A glutamate flanked by a phenylalanine and an isoleucine sat midway along the strand at the heart of this site. The target was a ribosomal protein eL8/eL30/eS12/Gadd45 domain-containing protein, or possibly one domain of it, and the binder was an antibody Fv.

Target sequence: MLSEEIQSAVKGKNAVIGYKESVKFIKLSSPKLIVVANNIQQEKREEIEQNAKLSKSGFEIFEGTSRELGTFCGVPYPVSVLVVKG

Starting design: VH: EVQLVQSGAEVKKPGSSVKVSCKASGGTFSDYAISWVRQAPGQGLEWMGGISQLIGITNYAQKFQGRVTITADESTSTAYMELSSLRSEDTAVYYCARGLEYGSSVGTGFGSWGQGTLVTVSS VL: NFMLTQPHSVSESPGKTVTISCTRSSGSFGGGFVYWYQQRPGSAPTTVIYRGNKRLSGVPDRFSGSIDSSSNSASLTISGLKTEDEADYYCQSRDFFLGVSVFGGGTKLTVL

This is the structural model for those sequences.
């Protein structure tokens, strides 16, 4: 299940959480999966998707807001982007 | 533009298995999820399962769990669906379909469809 | 674990407008994950609308899609109906957490 893979990565410290940290990781590495909140600005989503293609990374739009993604990850703040390192 | 070409029609006996192939052309095969959807005569579309090579997952509809196996071979750009323990109600046209959006899980929506493969199960 | 309910059939005259509904039994159309497919008799389906309201390349602009959150319903609207629009139409959504797809039962459009 996709949800278990994401939550497992967060708990096992195999994830990068947050827009700036995630974008930096994507540019320097080849992540397994990139997840964006459904309320991310369209221009930012498109940029991240293009970087996913270049790095051959999975790309998913979470079916919830950044607040809901944060709750899903078990953090007390909104999360617009996260990365599963692989 | 991606084209999906499926293997030819098959006639099978109850209790046997069938394996349908789906060859993709015109794109990066592993970048998109491939799903299998069937349609019994006069009936609607029914999602069976799919595979995402980028994420490394395969998911099946609960109805088919334990009877269906979906695989992919990147070197030949071909996906396969194998359905075992065939029954007469498995008579249907089987479609492969490729995800429209890059890199998504197997539950995504489709941009391209194969021509369909008729599988007839008769005693 | 959700169902998508469509009317079994709809009909309308050439030049008029028809709307085909797709109601989701539980959960929401999160992220706008509604796809619409057209299937003419004897043919494979083709994709017409993705992400609730976006037309696939080559689809006429008389096809449009929308989502109404208050009724938890998606709609395919075809204006300026042509006889070639006579087909079966399916909606599709997904369960993000389980990673599975769900189709509606399909709607037969007759153009009289």
């Amino acid at each position: 299940m996709l949800s278990e893979e994401i939550q497992s990565a967060v708990k096992g410290k195999n994830a990068v959480i947050g827009y700036k940290e995630s974008v930096k990781f994507i540019k320097l590495s080849s992540p397994k999966l990139i997840v964006v909140a459904n309320n991310i600005q369209q221009e930012k989503r498109e940029e991240i998707e293009q970087n996913a293609k270049l790095s051959k990374s999975g790309f998913e739009i979470f079916e919830g807001t950044s607040r809901e993604l944060g709750t899903f990850c078990g953090v007390p703040y909104p999360v617009s982007v996260l990365v599963v390192k692989g | 533009e991606v084209q999906l070409v499926q293997s030819g029609a098959e006639v099978k006996k109850p209790g046997s298995s069938v394996k349908v192939s789906c060859k993709a052309s015109g794109g990066t095969f592993s970048d998109y999820a491939i799903s299998w959807v069937r349609q019994a005569p006069g009936q609607g579309l029914e999602w069976m399962g799919g595979i995402s090579q980028l994420i490394g997952i395969t998911n099946y509809a609960q109805k088919f769990q334990g009877r269906v196996t979906i695989t992919a071979d990147e070197s030949t750009s071909t996906a396969y669906m194998e359905l075992s323990s065939l029954r007469s109600e498995d008579t249907a046209v089987y479609y492969c379909a490729r995800g429209l959006e890059y890199g998504s899980s197997v539950g995504t929506g489709f941009g391209s469809w194969g021509q369909g493969t008729l599988v007839t199960v008769s005693s | 674990n959700f169902m998508l309910t469509q009317p079994h059939s709809v009909s309308e005259s050439p030049g008029k407008t028809v709307t085909i509904s797709c109601t989701r039994s539980s959960g929401s159309f999160g992220g706008g994950f509604v796809y619409w497919y057209q299937q003419r008799p004897g043919s494979a389906p083709t994709t017409v609308i993705y992400r609730g309201n976006k037309r696939l390349s080559g689809v006429p602009d008389r096809f449009s899609g929308s989502i109404d959150s208050s009724s938890n319903s998606a709609s395919l609207t075809i204006s300026g109906l042509k006889t070639e629009d006579e087909a079966d139409y399916y909606c599709q959504s997904r369960d993000f957490f389980l990673g599975v797809s769900v189709f509606g039962g399909g709607t037969k459009l007759t153009v009289l």

All structures and binding effects described here were predicted by computer, and none was measured in a laboratory. Numbering is sequential along each chain, and antibody residues are marked heavy or light.

In the starting model, CDR-H3 lay against target F59 and E60, while CDR-L3 reached from that strand to the target's N-terminus. Each candidate made one substitution in the reference, the best design up to that point.

## Light R94T

Light R94T, in CDR-L3, was predicted to be very harmful and was dropped. The arginine had formed salt bridges with target E60 and E63, whereas threonine offered only a hydrogen bond to E63. Heavy G103 also lost its backbone bond to target F59. A short, neutral side chain apparently could not serve both carboxylates.

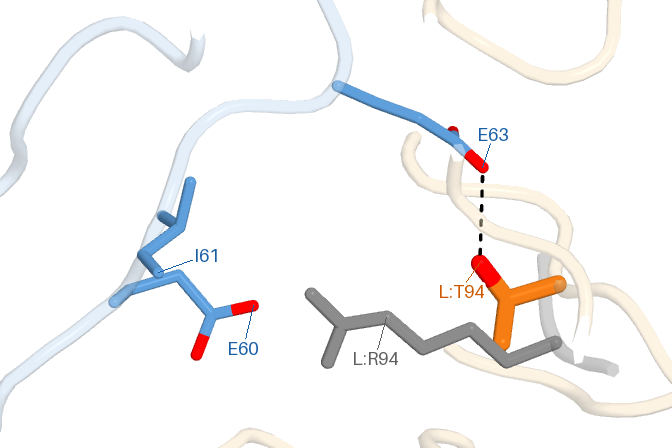
Light R94T, with the old side chain gray, the new one orange, and target E60, I61 and E63 blue. Only one of the repeated predictions is pictured each time, with dashes for its possible hydrogen bonds; the text goes by what most predictions agree on, which may be fewer bonds.

## Light G99S

Predicted affinity was higher with light G99S, which entered the reference. This CDR-L3 glycine had made no stable contact, but serine hydrogen-bonded to the backbone of target L2. Light F97 gained a backbone bond to the same residue, suggesting that the hydroxyl helped fasten the loop to the N-terminus.

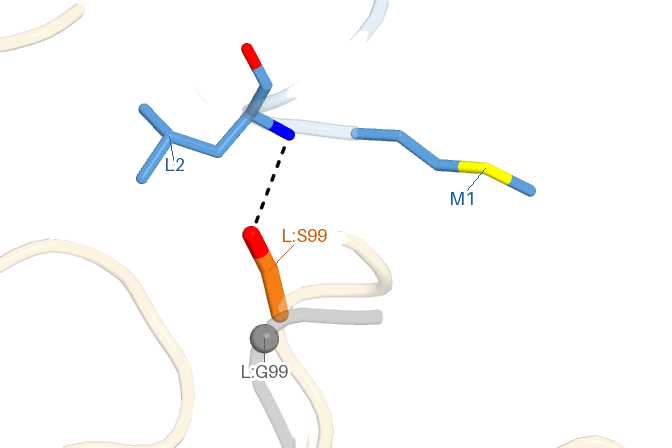
Light G99S beside target M1 and L2.

## Light F97V

Light F97V came out behind in the prediction, so CDR-L3 kept its phenylalanine. The ring had rested against target S3, F62 and F72, and valine held only S3. The missing aromatic packing probably mattered, though a backbone bond to target L2 also went.

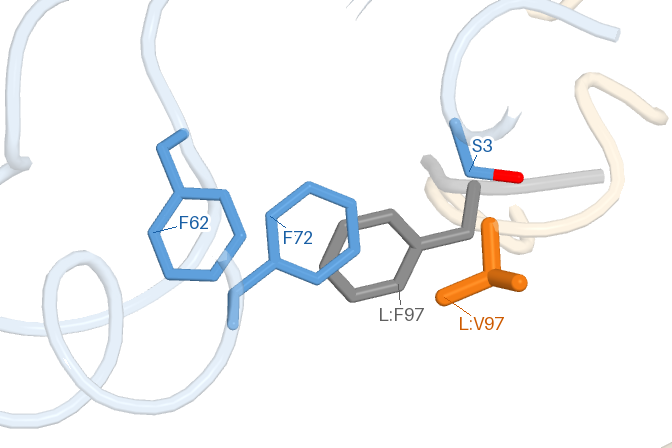
Light F97V with target S3, F62 and F72.

## Light F33L

In CDR-L1, light F33L was expected to hurt badly and was set aside. Leucine packed against target E63, which the ring had only grazed. However, light F97 and S99 lost their hydrogen bonds to target L2, so the cost may have been indirect.

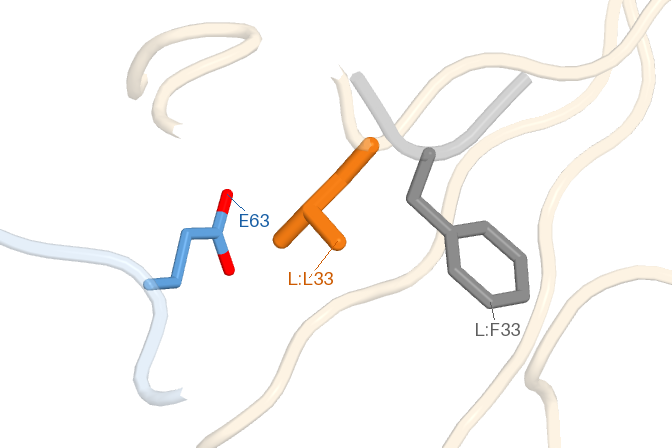
Light F33L next to target E63.

## Light F33R

Light F33R lowered predicted affinity, leaving the reference unchanged. Unlike phenylalanine, arginine made a salt bridge with target E63 and a hydrogen bond to the I61 backbone. Meanwhile heavy S105 lost a hydrogen bond and packing with target E60, which perhaps outweighed those gains.

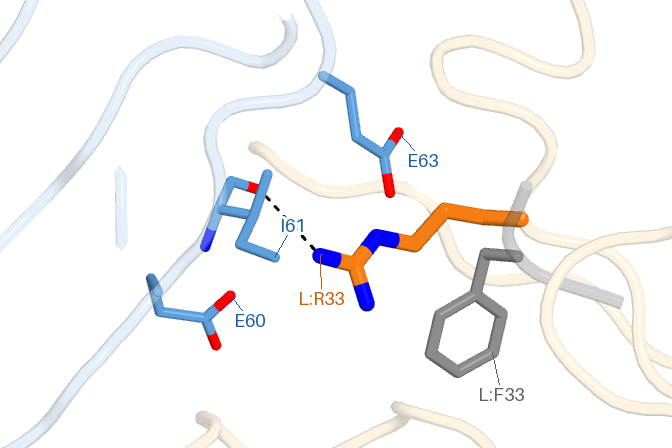
Light F33R with target E60, I61 and E63.

## Heavy G103Q

Heavy G103Q, in CDR-H3, was predicted to be harmful and was not kept. Glycine had bonded backbone to backbone with target F59, while glutamine merely brushed F59, E60 and I61. That close approach may have needed glycine's small size or conformational freedom.

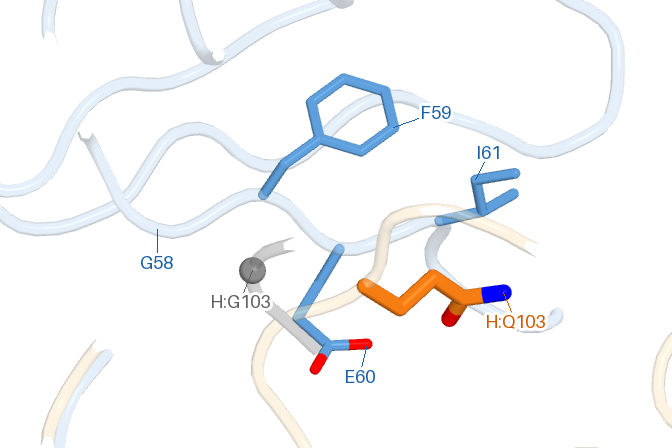
Heavy G103Q along target G58, F59, E60 and I61.

## Light R94L

The candidate carrying light R94L fell far behind in the prediction and was discarded. Leucine scarcely reached target E63, and the salt bridges to E60 and E63 vanished. As with threonine, heavy G103 lost its bond to target F59, hinting that the arginine also supported neighbouring contacts.

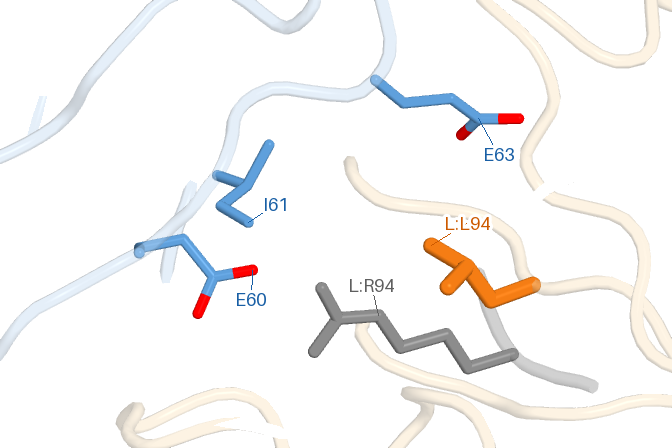
Light R94L facing target E60, I61 and E63.

## Heavy I57L

Heavy I57L, in CDR-H2, was expected to help, and it joined light G99S in the reference. Isoleucine had packed against target L2 and E5, whereas leucine lay against M1 and L2. Moving the branch point plausibly gave a better fit to these hydrophobic residues.

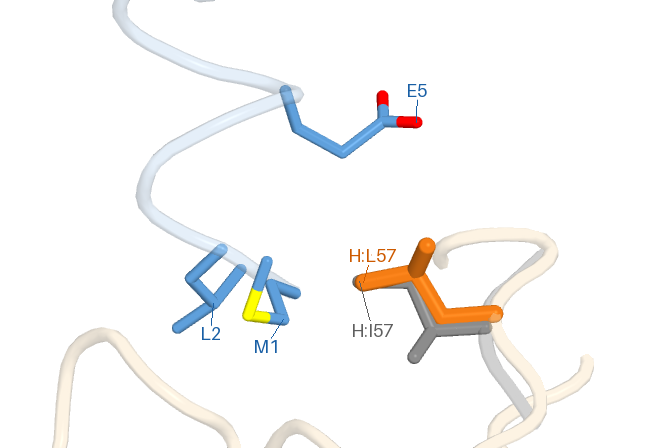
Heavy I57L near target M1, L2 and E5.

## Light S99G

The reversion light S99G gave lower predicted affinity, so serine stayed. Glycine gave up the hydrogen bond to the target L2 backbone and made no lasting contact, supporting the idea that the hydroxyl was useful.

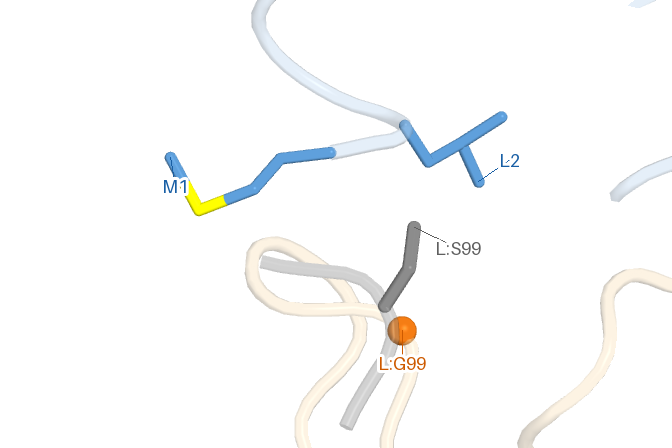
Light S99G beside target M1 and L2.

## Heavy G99D

Heavy G99D, in CDR-H3, was expected to hurt and was left out. Neither residue touched the target consistently, so direct contacts offered no explanation. Heavy I55 and L57 lost packing, possibly because the loops shifted to accommodate aspartate.

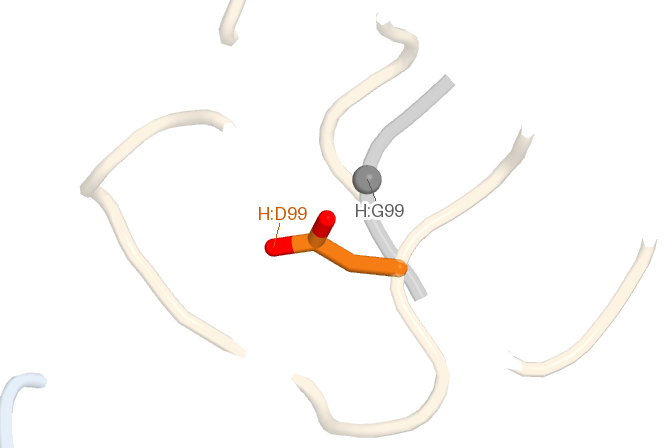
Heavy G99D, with no target residue close enough to draw.

## Light G30K

Light G30K, in CDR-L1, came out behind in the prediction and was not adopted. Glycine had just skimmed target E63, while lysine packed against it and formed a salt bridge with E68. These gains did not explain the result, although light R51 now lay near target R45, a possible repulsion.

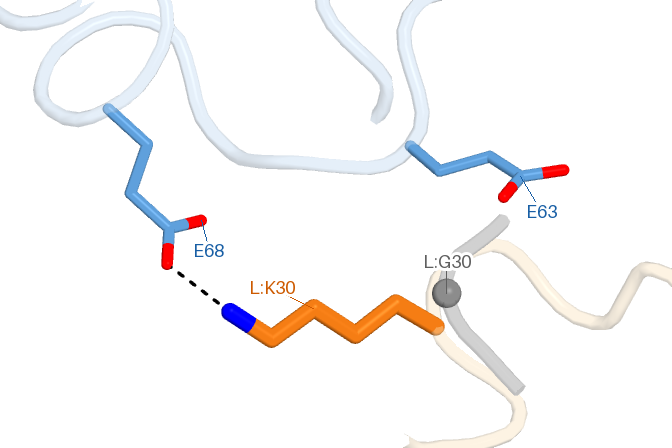
Light G30K with target E63 and E68.

## Light F96R

Predicted affinity was much lower with light F96R, and the reference stood. This CDR-L3 ring had nestled among target L2, V35 and E60 through E63. Arginine kept the packing on F62, bonded to the E63 backbone and paired with E68, but those polar contacts seemingly could not replace the ring's broad coverage.

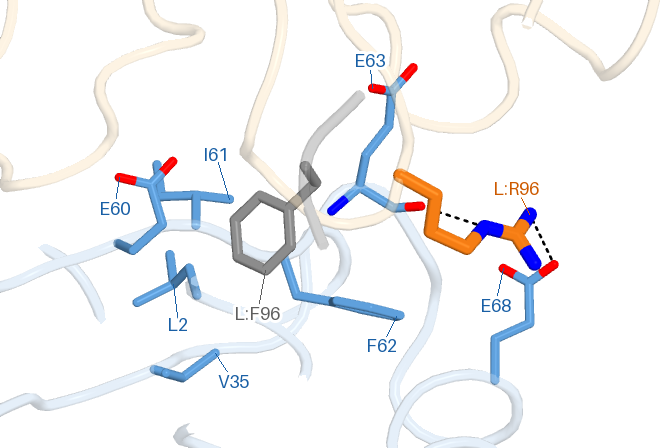
Light F96R among target L2, V35, E60, I61, F62, E63 and E68.

## Heavy L54Y

Heavy L54Y, in CDR-H2, was predicted to be strongly harmful, so leucine remained. Leucine had leaned on target K56. Tyrosine extended that packing to S57 and G58 and hydrogen-bonded to the K56 and S57 backbones. Heavy I55 lost contact with target G58, but this hardly explained so large a drop.

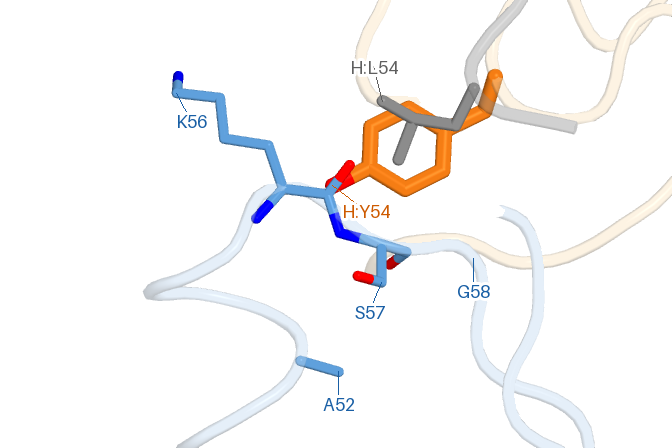
Heavy L54Y with target A52, K56, S57 and G58.

## Heavy L57V

With heavy L57V, predicted affinity was lower and the candidate was dropped. Valine lost leucine's packing against target M1 and L2, presumably for lack of reach. The bond from light S99 to target L2 also disappeared.

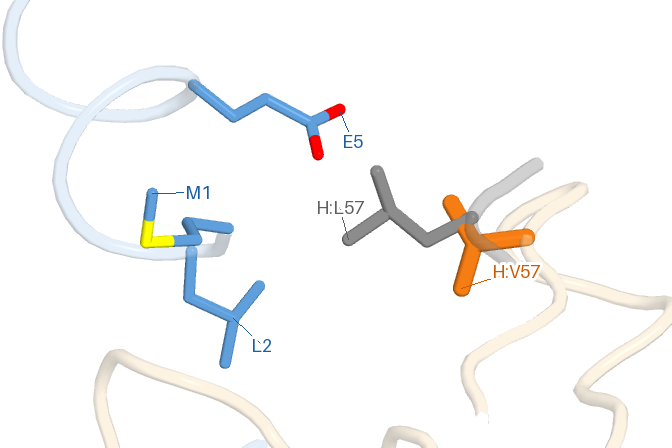
Heavy L57V near target M1, L2 and E5.

## Light F96I

Light F96I was expected to hurt severely and went no further. Isoleucine preserved the contacts with target L2, E60 and E63 but lost V35, I61 and F62. Hydrophobicity alone seemed insufficient without the ring's size and flat shape.

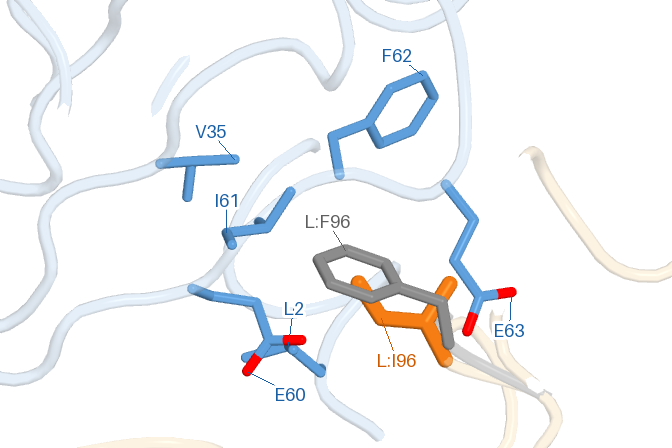
Light F96I among target L2, V35, E60, I61, F62 and E63.

## Heavy L57R

The prediction put heavy L57R behind the reference, which kept its leucine. Arginine traded packing on target M1 and L2 for a salt bridge with E5, and light S99 again lost its hydrogen bond. Nonpolar contact appeared to be worth more here than a charge pair.

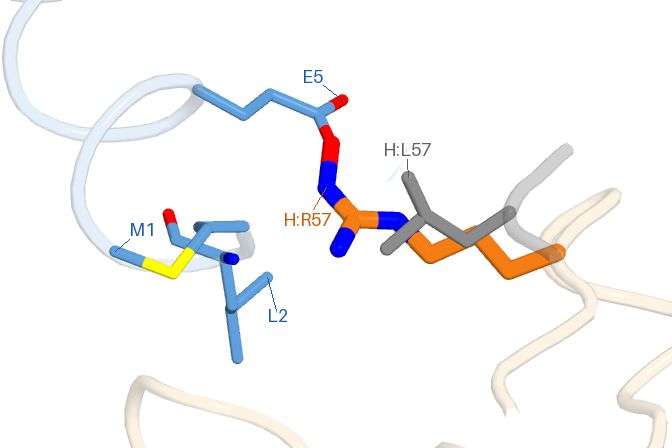
Heavy L57R with target M1, L2 and E5.

## Heavy S104K

Heavy S104K, in CDR-H3, was predicted to be helpful and was carried forward. Serine had made only glancing contact with target F59 and E60, whereas lysine hydrogen-bonded to the F59 backbone and packed against E60. Heavy L54 also gained packing on target G58. The positive charge may have suited this acidic strand, although no salt bridge appeared.

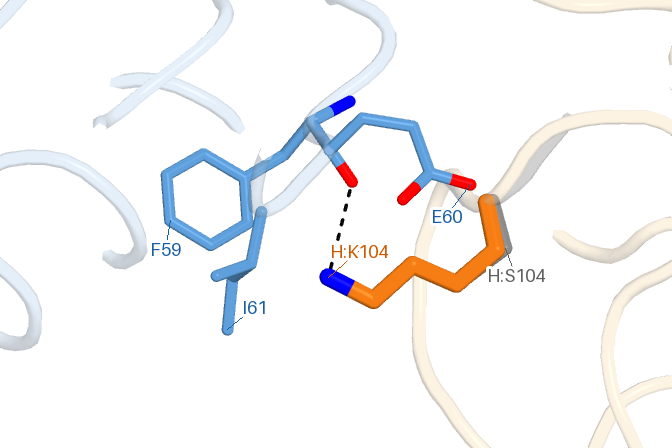
Heavy S104K along target F59, E60 and I61.

## Light R94N

Light R94N gave far lower predicted affinity and was rejected. Asparagine lost the salt bridges to target E60 and E63, retaining only a faint contact with E63. Like threonine and leucine, it probably lacked the necessary reach and charge.

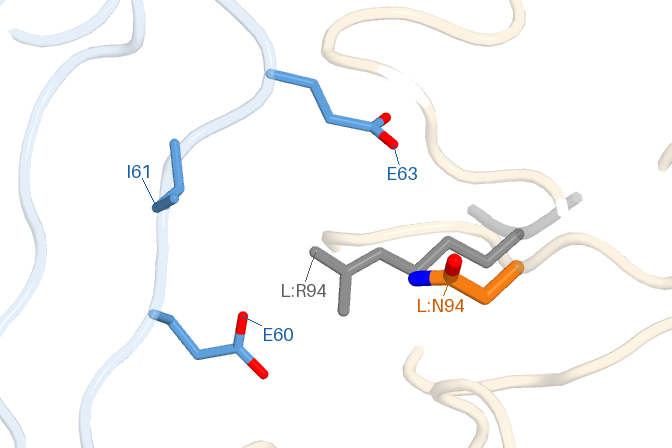
Light R94N facing target E60, I61 and E63.

## The final design

The best design combined light G99S, heavy I57L and heavy S104K. It came out far ahead of the start in the prediction, with a confidently modelled interface.

Final sequence: VH: EVQLVQSGAEVKKPGSSVKVSCKASGGTFSDYAISWVRQAPGQGLEWMGGISQLIGLTNYAQKFQGRVTITADESTSTAYMELSSLRSEDTAVYYCARGLEYGKSVGTGFGSWGQGTLVTVSS VL: NFMLTQPHSVSESPGKTVTISCTRSSGSFGGGFVYWYQQRPGSAPTTVIYRGNKRLSGVPDRFSGSIDSSSNSASLTISGLKTEDEADYYCQSRDFFLSVSVFGGGTKLTVL

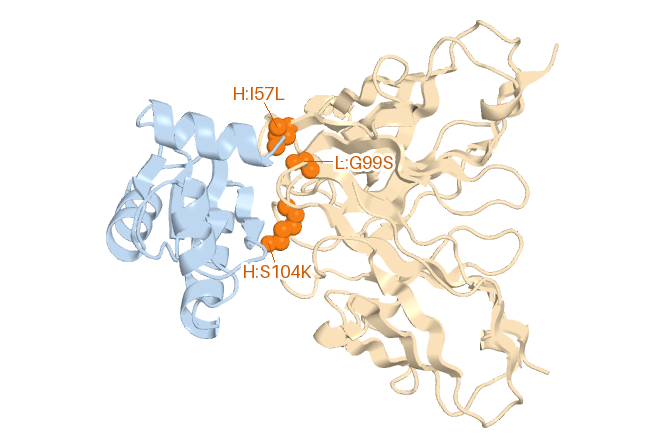
The final complex, with the target pale blue, the binder pale orange and the side chains that differ from the start as orange spheres.

## What the target wanted

Along the target strand from F59 to E63, the predictions favored arginine at light 94 to span both glutamates, and phenylalanines at light 96 and 97 to pack around target F62. They preferred glycine at heavy 103 and lysine at heavy 104, both bonding to the target F59 backbone. At the target's N-terminus, they favored a small hydrogen-bonding serine at light 99 and a hydrophobic leucine at heavy 57. Heavy Y102 packed against the target's helix and strand, and heavy D31 paired with target K56, but neither was varied.

The predictions disfavored replacing light R94 with a neutral residue, removing the rings at light 33, 96 or 97, enlarging heavy L54 to tyrosine, and putting larger polar side chains in place of heavy G99, heavy G103 or light G30. New salt bridges did not by themselves raise predicted affinity. The substitutions that did raise it refined packing or added hydrogen bonds to the target's backbone while preserving the central contacts.